Designing a minibinder against a Streptomyces lonarensis restriction endonuclease

The target is a restriction endonuclease from Streptomyces lonarensis, or possibly one domain of it.

Target sequence: MSPTAFEEACAELLVRDGFLDVRRVGGSGDLAADVLARDGEGRRVVVQCKRYLSPVGSGHLQRFNGTAVPEHGADLAVMVGLSGFTAPARAFAARHGIALVGDEELARWAVGTPLRAVLARPPDGGG

Starting minibinder: MSLRELIRSIADVARILFRRALNARRSGSSSVESFVDEVEDKVKKYSDILLKAENSSSDGSGSDEDRRELRKVYRNLDIFLQLLRAIREA

In silico complex, binder last:
């Protein structure tokens, strides 16, 4: 299976932002990770990318939550959703410490805002 | 307009165009392919504008910081084009 342009773009954005050891991982459905990286402090970053045209639902977050730490040792688990996330998915991610990059965040990330700054903006309170 | 203001303006426009391309694709518009092509053309034109702004810069004490920032913008626009292809393929 050839890699998708979306996963490659996310990996390149991590490289641009100074993340280290950035690599794409092959498509094992069980392990739910697309890109692995380390930040400048050596912490493990685990990224899953969803190229759906509809918002990502909480089921995908539940599966990612079950693998990011136990299988990959994530210190930062990030899900990137091309078309954003449903309200239940956002609520689940907030409860479990999963960072979300939806369509608005991705647009900022793509044009120069580093991931750390994209994620530092608090979720809007008006959901 | 300063080079930094131009760079910020281009980033804001690119961000808006990305969201509009995504919305057009999500709505199932029969002209989404031509709209995505239009957005790609605009991004390439912004790259040309940046090249012209760079060539118009004063030679004297021109900032190495400005040139470094311009190279980052070119890289960002290239990655942005990859994301537009992801919208087209979705």
């Amino acid at each position: 299976m050839s890699p998708t342009a979306f996963e490659e773009a996310c990996a390149e954005l991590l490289v641009r932002d100074g993340f280290l050891d950035v690599r794409r991982v092959g498509g094992s459905g069980d392990l739910a990770a697309d890109v692995l990286a380390r930040d400048g402090e050596g912490r493990r970053v685990v990224v899953q990318c969803k190229r759906y045209l509809s918002p990502v639902g909480s089921g995908h977050l539940q599966r990612f939550n079950g693998t990011a730490v136990p299988e990959h040792g994530a210190d930062l688990a990030v899900m990137v959703g091309l078309s954003g996330f449903t309200a239940p998915a956002r609520a689940f991610a907030a409860r479990h410490g999963i960072a979300l990059v939806g369509d608005e965040e991705l647009a900022r990330w793509a044009v120069g805002t580093p991931l750390r700054a994209v994620l530092a903006r608090p979720p809007d309170g008006g959901g | 307009m300063s080079l930094r203001e131009l760079i910020r303006s281009i980033a804001d426009v690119a961000r808006i165009l990305f969201r509009r391309a995504l919305n057009a694709r999500r709505s199932g518009s029969s002209s989404v392919e031509s709209f995505v092509d239009e957005v790609e053309d605009k991004v390439k034109k912004y790259s040309d504008i940046l090249l012209k702004a760079e060539n118009s810069s004063s030679d004297g004490s021109g900032s190495d910081e400005d040139r470094r920032e311009l190279r980052k913008v070119y890289r960002n626009l290239d990655i942005f084009l990859q994301l537009l292809r992801a919208i087209r393929e979705a």

All structures here are computed, so every effect on binding is a prediction rather than a measurement.

Design 1. F18Y with R26Y is predicted to be damaging, and the starting design remains the running best. The binder's Phe18 lies against the target's Leu106 and Ala107, and its Arg26 against Leu53, but the variant has no reliable bound model. A hydroxyl may fit poorly on that nonpolar patch, though either substitution could be responsible.

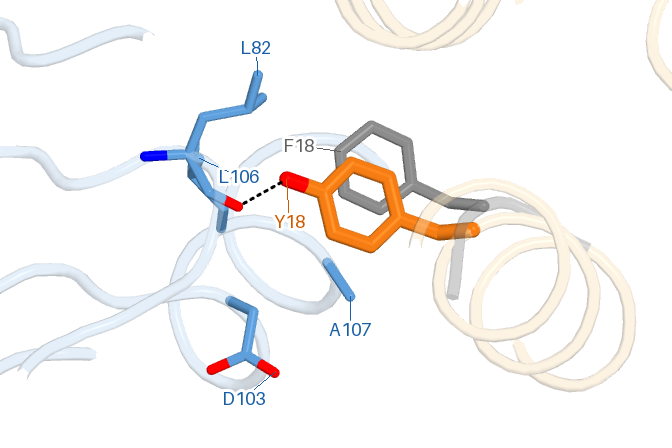
F18Y near the target's Leu106 and Ala107, with the old side chain gray, the new one orange and target residues blue. Each close-up shows one of several predicted models, with close polar atoms joined by dashes; a bond that most other predictions lack is treated as absent in the text.

Design 2. Combining F18L, R26V and I79N is predicted to be severely damaging. The binder's Ile79 normally rests on the target's Glu12 and Leu13, and no convincing complex emerges here. Polar asparagine and a smaller residue at position 18 could both erode hydrophobic packing.

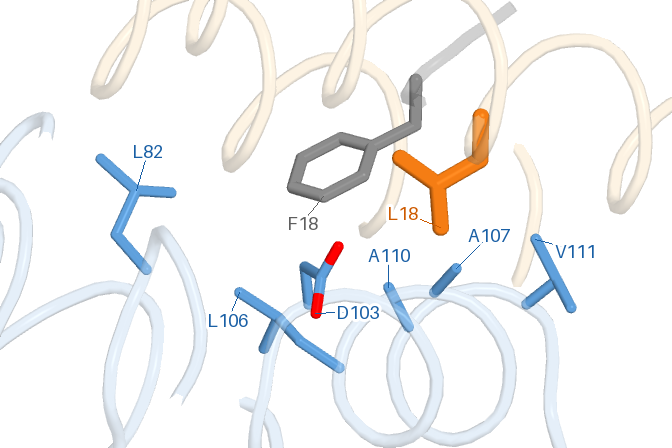
F18L beside the target's Leu106, Ala107 and Ala110.

Design 3. For Q82F with L83Y, the prediction is severely damaging, with no dependable docking. Phenylalanine cannot keep the hydrogen bond from the binder's Gln82 to the target's Glu12. Tyrosine may also be too big for the space Leu83 fills among the target's Phe6, Ala9, Leu106 and Ala110.

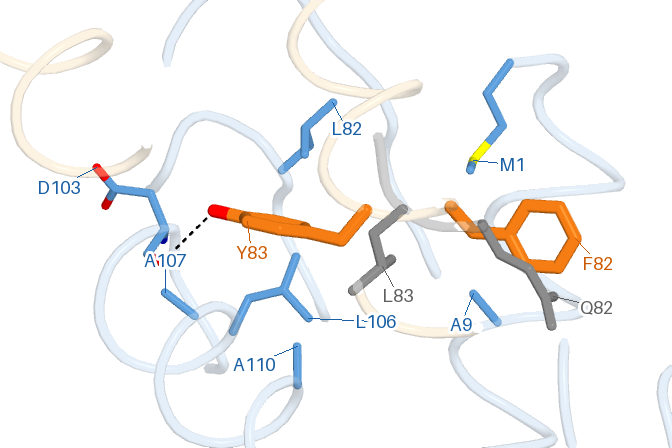
L83Y and Q82F with the target's Ala9, Leu106 and Ala110.

Design 4. L22E, R75W and N76Y together are predicted to be severely damaging, leaving the binder's placement uncertain. Its Leu22 touches the target's Leu82 and Asp103, where glutamate would bring like charges together. Its Arg75 leans on the target's Arg16 and its Asn76 hydrogen-bonds to it, so large rings might crowd that spot.

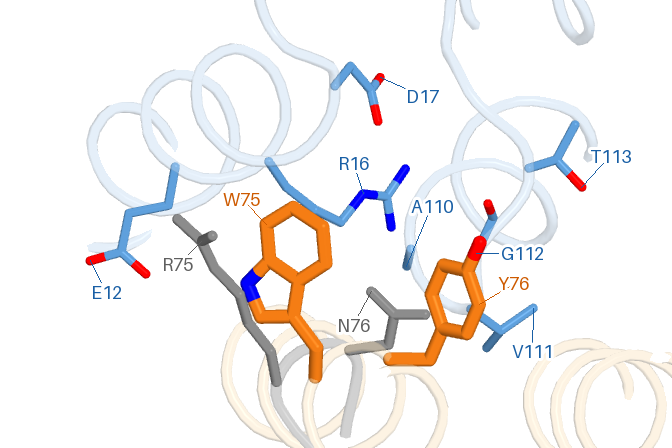
N76Y and R75W, overlaid on the earlier pose, near the target's Arg16 and Val111.

Design 5. A11Q, K72Y and N76T are predicted to be advantageous as a set and become part of the running best. Where the binder's Ala11 simply touched the target's Val111, Gln11 hydrogen-bonds to its backbone. Lys72 had no lasting contact, but Tyr72 lies against the target's Arg16 and Gly112, hydrogen-bonding to Arg16 and the Gly112 backbone. Thr76 preserves asparagine's contacts with Arg16 and Val111. The binder's Arg15 also reaches Val111, and its Arg26 reaches the target's Ser83. The added hydrogen bonds plausibly help, though no substitution can take sole credit.

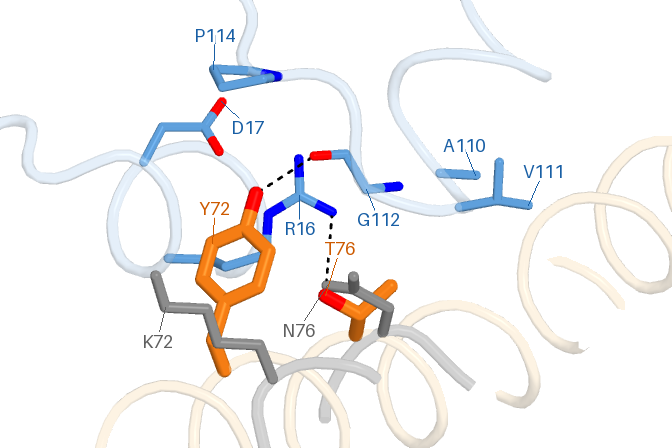
N76T and K72Y around the target's Arg16, Val111 and Gly112.

Design 6. Pairing I79P with L83N is predicted to be severely damaging. In the running best, the binder's Ile79 and Leu83 cover a patch including the target's Phe6, Ala9, Leu13 and Ala110. Proline tends to disrupt helices and asparagine is a poor partner for nonpolar surfaces, which may explain why no credible complex forms.

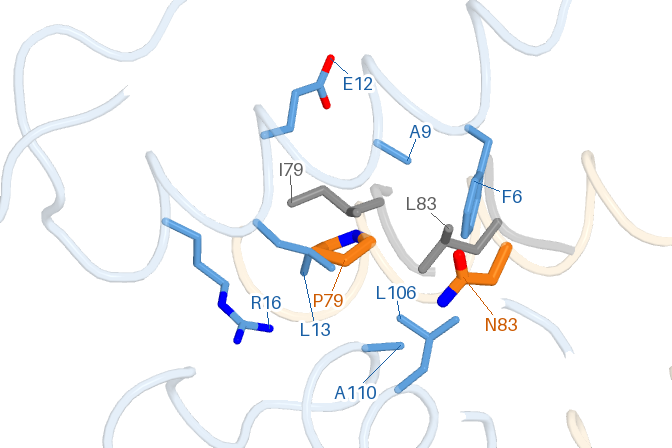
I79P and L83N, overlaid on the earlier pose, facing the target's Phe6, Ala9, Leu13 and Ala110.

Design 7. F80R with A90V is also predicted to be severely damaging, and its binding mode is unresolved. The binder's Phe80 sits on the target's Val111, where a charge would probably be costly. Valine also adds bulk where the binder's terminal Ala90 meets the target's Leu53.

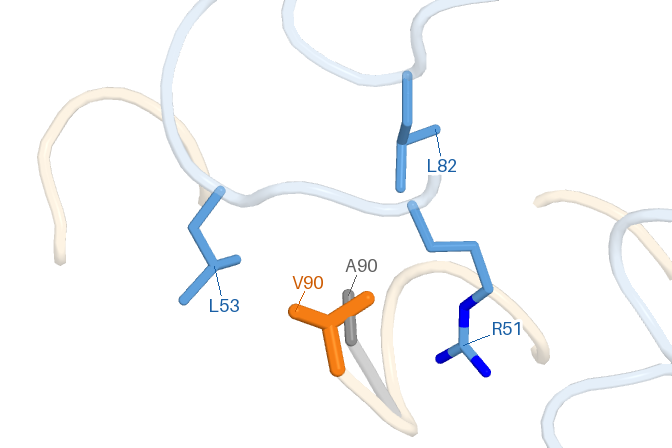
A90V near the target's Arg51, Leu53 and Leu82.

Design 8. The combination of L22N and R75Y is predicted to be severely damaging, yielding no trustworthy arrangement. Asparagine gives up the hydrophobic surface that the binder's Leu22 offers the target's Leu82, while tyrosine puts a ring beside the target's Arg16. As in design 4, positions 22 and 75 change together, so their effects cannot be separated.

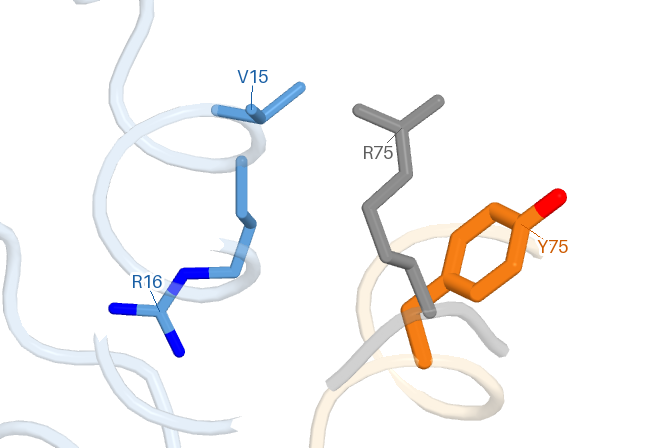
R75Y, overlaid on the earlier pose, beside the target's Val15 and Arg16.

Design 9. R15E with Q82K is predicted to be advantageous, and both join the running best. The binder's Gln82 had come to only graze the target's Glu8, Ala9 and Glu12, whereas Lys82 rests on Glu12 and forms a salt bridge with it. The binder's Glu15 keeps arginine's contacts with the target's Ala107, Arg108 and Val111 while reversing the charge beside Arg108. Better charge matching is a likely explanation, although Glu15 shows no salt bridge.

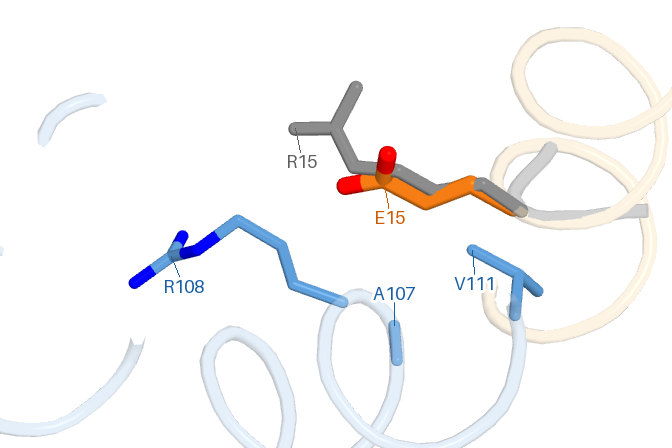
R15E against the target's Ala107, Arg108 and Val111.

Design 10. On its own, F80Y is predicted to be advantageous, giving a new running best. The binder's Tyr80 lies on the target's Ala110 and Val111 just as phenylalanine did, while its Ala14 loses touch with Val111. The hydroxyl gains no evident target partner, so the contacts leave the improvement unexplained.

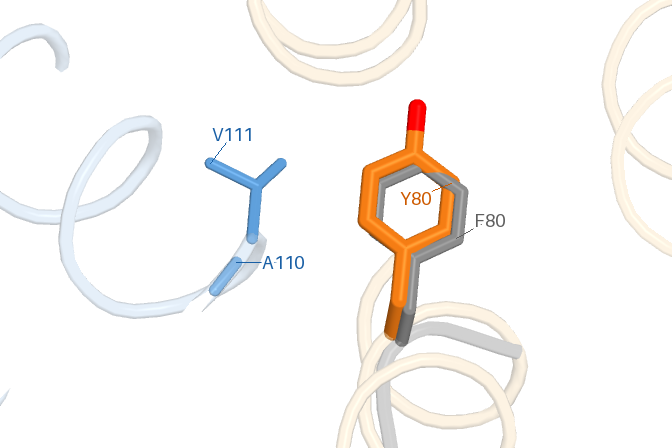
F80Y beside the target's Ala110 and Val111.

Design 11. Introducing I79K, R85Q and I87V is predicted to be severely damaging, with no well-defined complex. The binder's Arg85 has no consistent target contact and its Ile87 only brushes the target's Leu82. Suspicion therefore falls on Lys79, which brings a charge to the target's Ala9 and Leu13, even though acidic Glu12 is nearby.

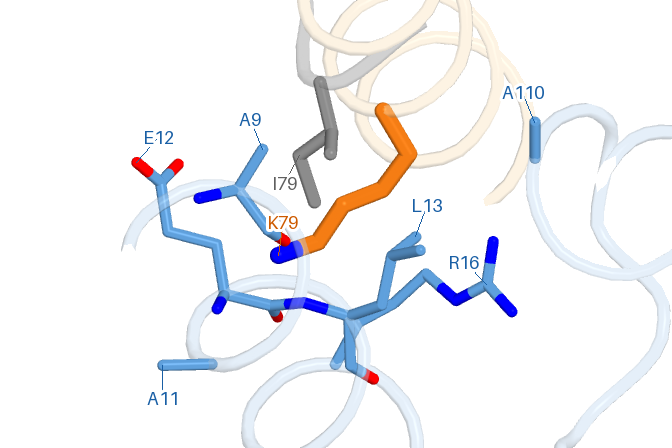
I79K, overlaid on the earlier pose, among the target's Ala9, Glu12 and Leu13.

Design 12. Q11G, I79Y and L83Y in combination are predicted to be severely damaging, and the model cannot place the binder reliably. Glycine removes the side chain that hydrogen-bonds to the target's Val111 backbone and may loosen the binder's first helix. The tyrosines could overfill the space over the target's Ala9, Leu13 and Ala110.

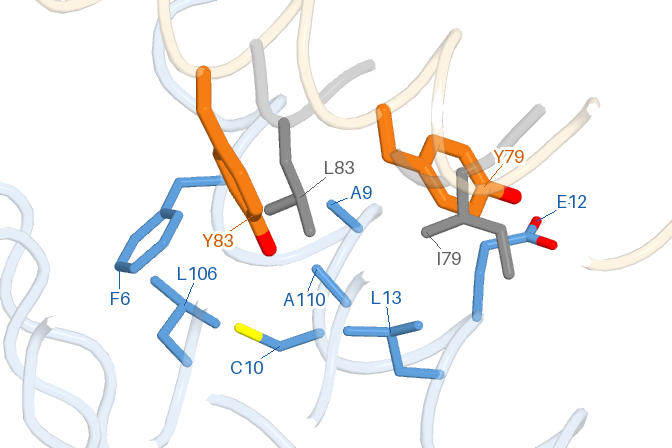
L83Y and I79Y facing the target's Phe6, Ala9, Leu13 and Ala110.

Design 13. R19A with Y72K is predicted to be damaging. The binder's Ala19 no longer reaches the target's Ala107 as arginine did, and restoring Lys72 loses tyrosine's packing and hydrogen bonds at the target's Arg16 and Gly112. This fits a useful role for Tyr72, though losing Arg19 may contribute.

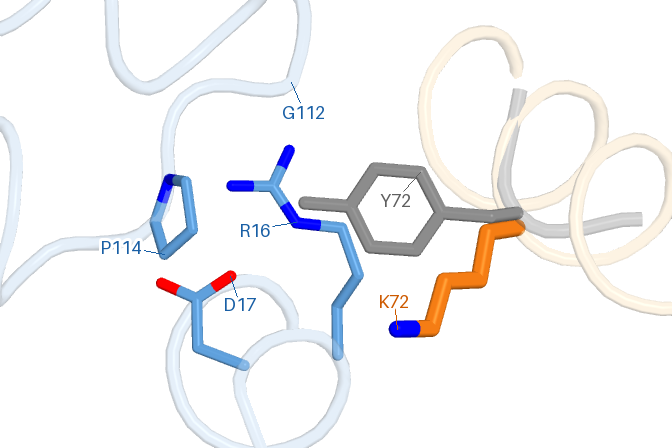
Y72K near the target's Arg16 and Gly112.

Design 14. R26I alone is predicted to be tolerated, with no clear gain, so it is not kept. Isoleucine preserves the contact with the target's Ser83 but loses the salt bridge that Arg26 makes with Asp103 in the running best. The binder's Arg19 meanwhile gains a salt bridge to the target's Glu104, which may compensate.

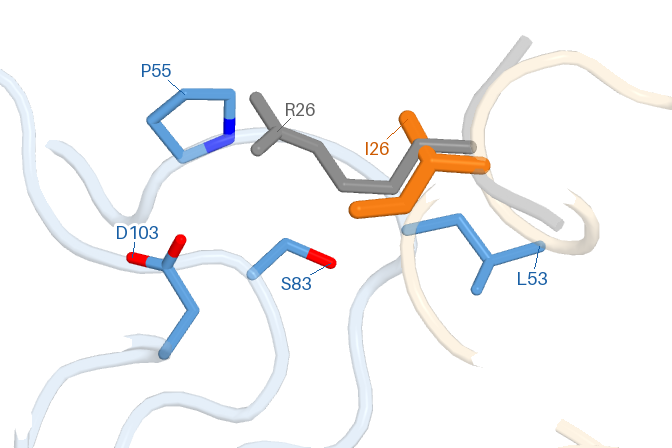
R26I near the target's Ser83 and Asp103.

Design 15. Together, L22A and I79L are predicted to be severely damaging, and no convincing bound structure remains. Alanine probably falls short of the target's Leu82, while leucine branches differently from isoleucine over the target's Ala9, Glu12 and Leu13. Both are nonpolar, suggesting that size or shape matters at one or both sites.

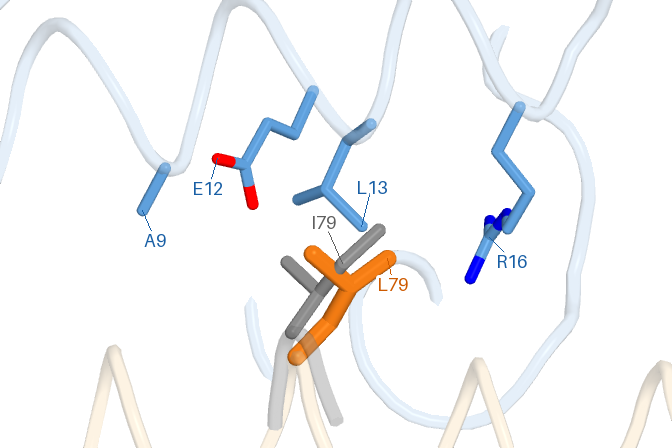
I79L against the target's Ala9, Glu12, Leu13 and Arg16.

Design 16. S58I with R75L is predicted to be tolerated, leaving the running best unchanged. The binder's loop position 58 makes no steady target contact with either residue, and Leu75 leans on the target's Arg16 as arginine did. Position 75 apparently does not need its charge.

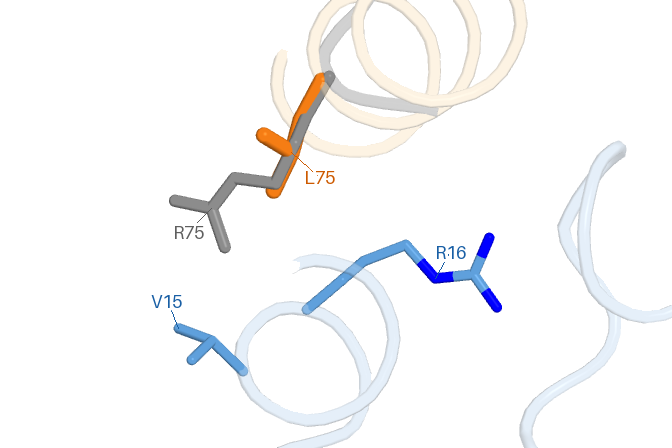
R75L beside the target's Val15 and Arg16.

Design 17. The single substitution L17I is predicted to be damaging and is not kept. Neither residue at this binder position holds a target contact, yet the binder's Glu15 loses the target's Arg108 and its Ile87 gains Leu82. The effect is presumably indirect, perhaps because beta-branched isoleucine shifts how the binder's helices pack.

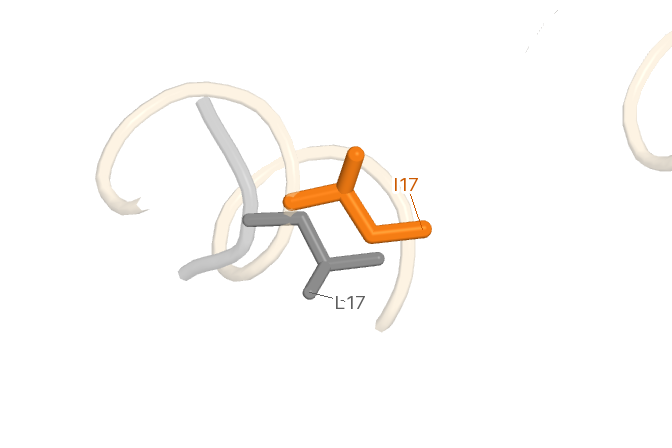
L17I, with no target residue close enough to be drawn.

The overall best is design 10, which carries A11Q, R15E, K72Y, N76T, F80Y and Q82K. It has a confidently modelled interface and is predicted to be a large improvement on the start.

Final minibinder: MSLRELIRSIQDVAEILFRRALNARRSGSSSVESFVDEVEDKVKKYSDILLKAENSSSDGSGSDEDRRELRYVYRTLDIYLKLLRAIREA

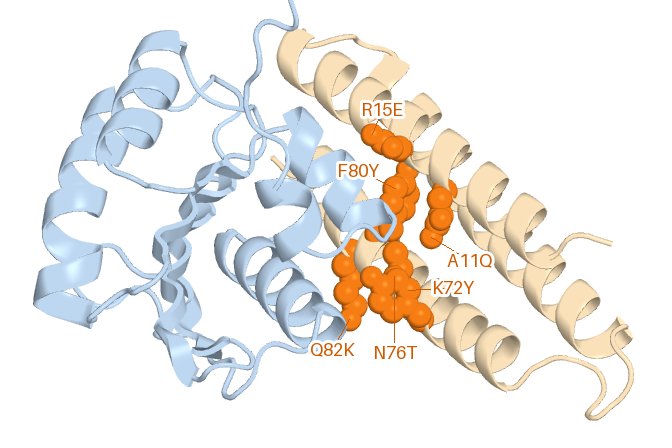
The final complex, with the target pale blue, the binder pale orange and side chains that differ from the start as orange spheres.

For this target, the predictions favor a hydrophobic center supplied by the binder's first and third helices. Phe18 covers the target's Leu106, Ala107 and Ala110, Leu22 meets Leu82, and Ile79 and Leu83 cover Phe6, Ala9, Leu13 and Ala110. Every design altering these positions fares worse, although always with multiple substitutions, so their individual importance is inferred. Binder position 80 favors an aromatic ring over the target's Ala110 and Val111, with tyrosine preferred to phenylalanine.

Around that center, the predictions favor hydrogen bonds and matched charges: the binder's Gln11 at the target's Val111 backbone, Tyr72 and Thr76 at Arg16, Glu15 near Arg108, and Lys82 at Glu12. These residues are supported in groups rather than singly. Binder positions 26 and 75 can accept isoleucine and leucine, respectively. The models argue against putting charges, small polar residues, proline or extra bulk in the hydrophobic center, and against assuming that a conservative substitution is harmless, even at a position that does not touch the target.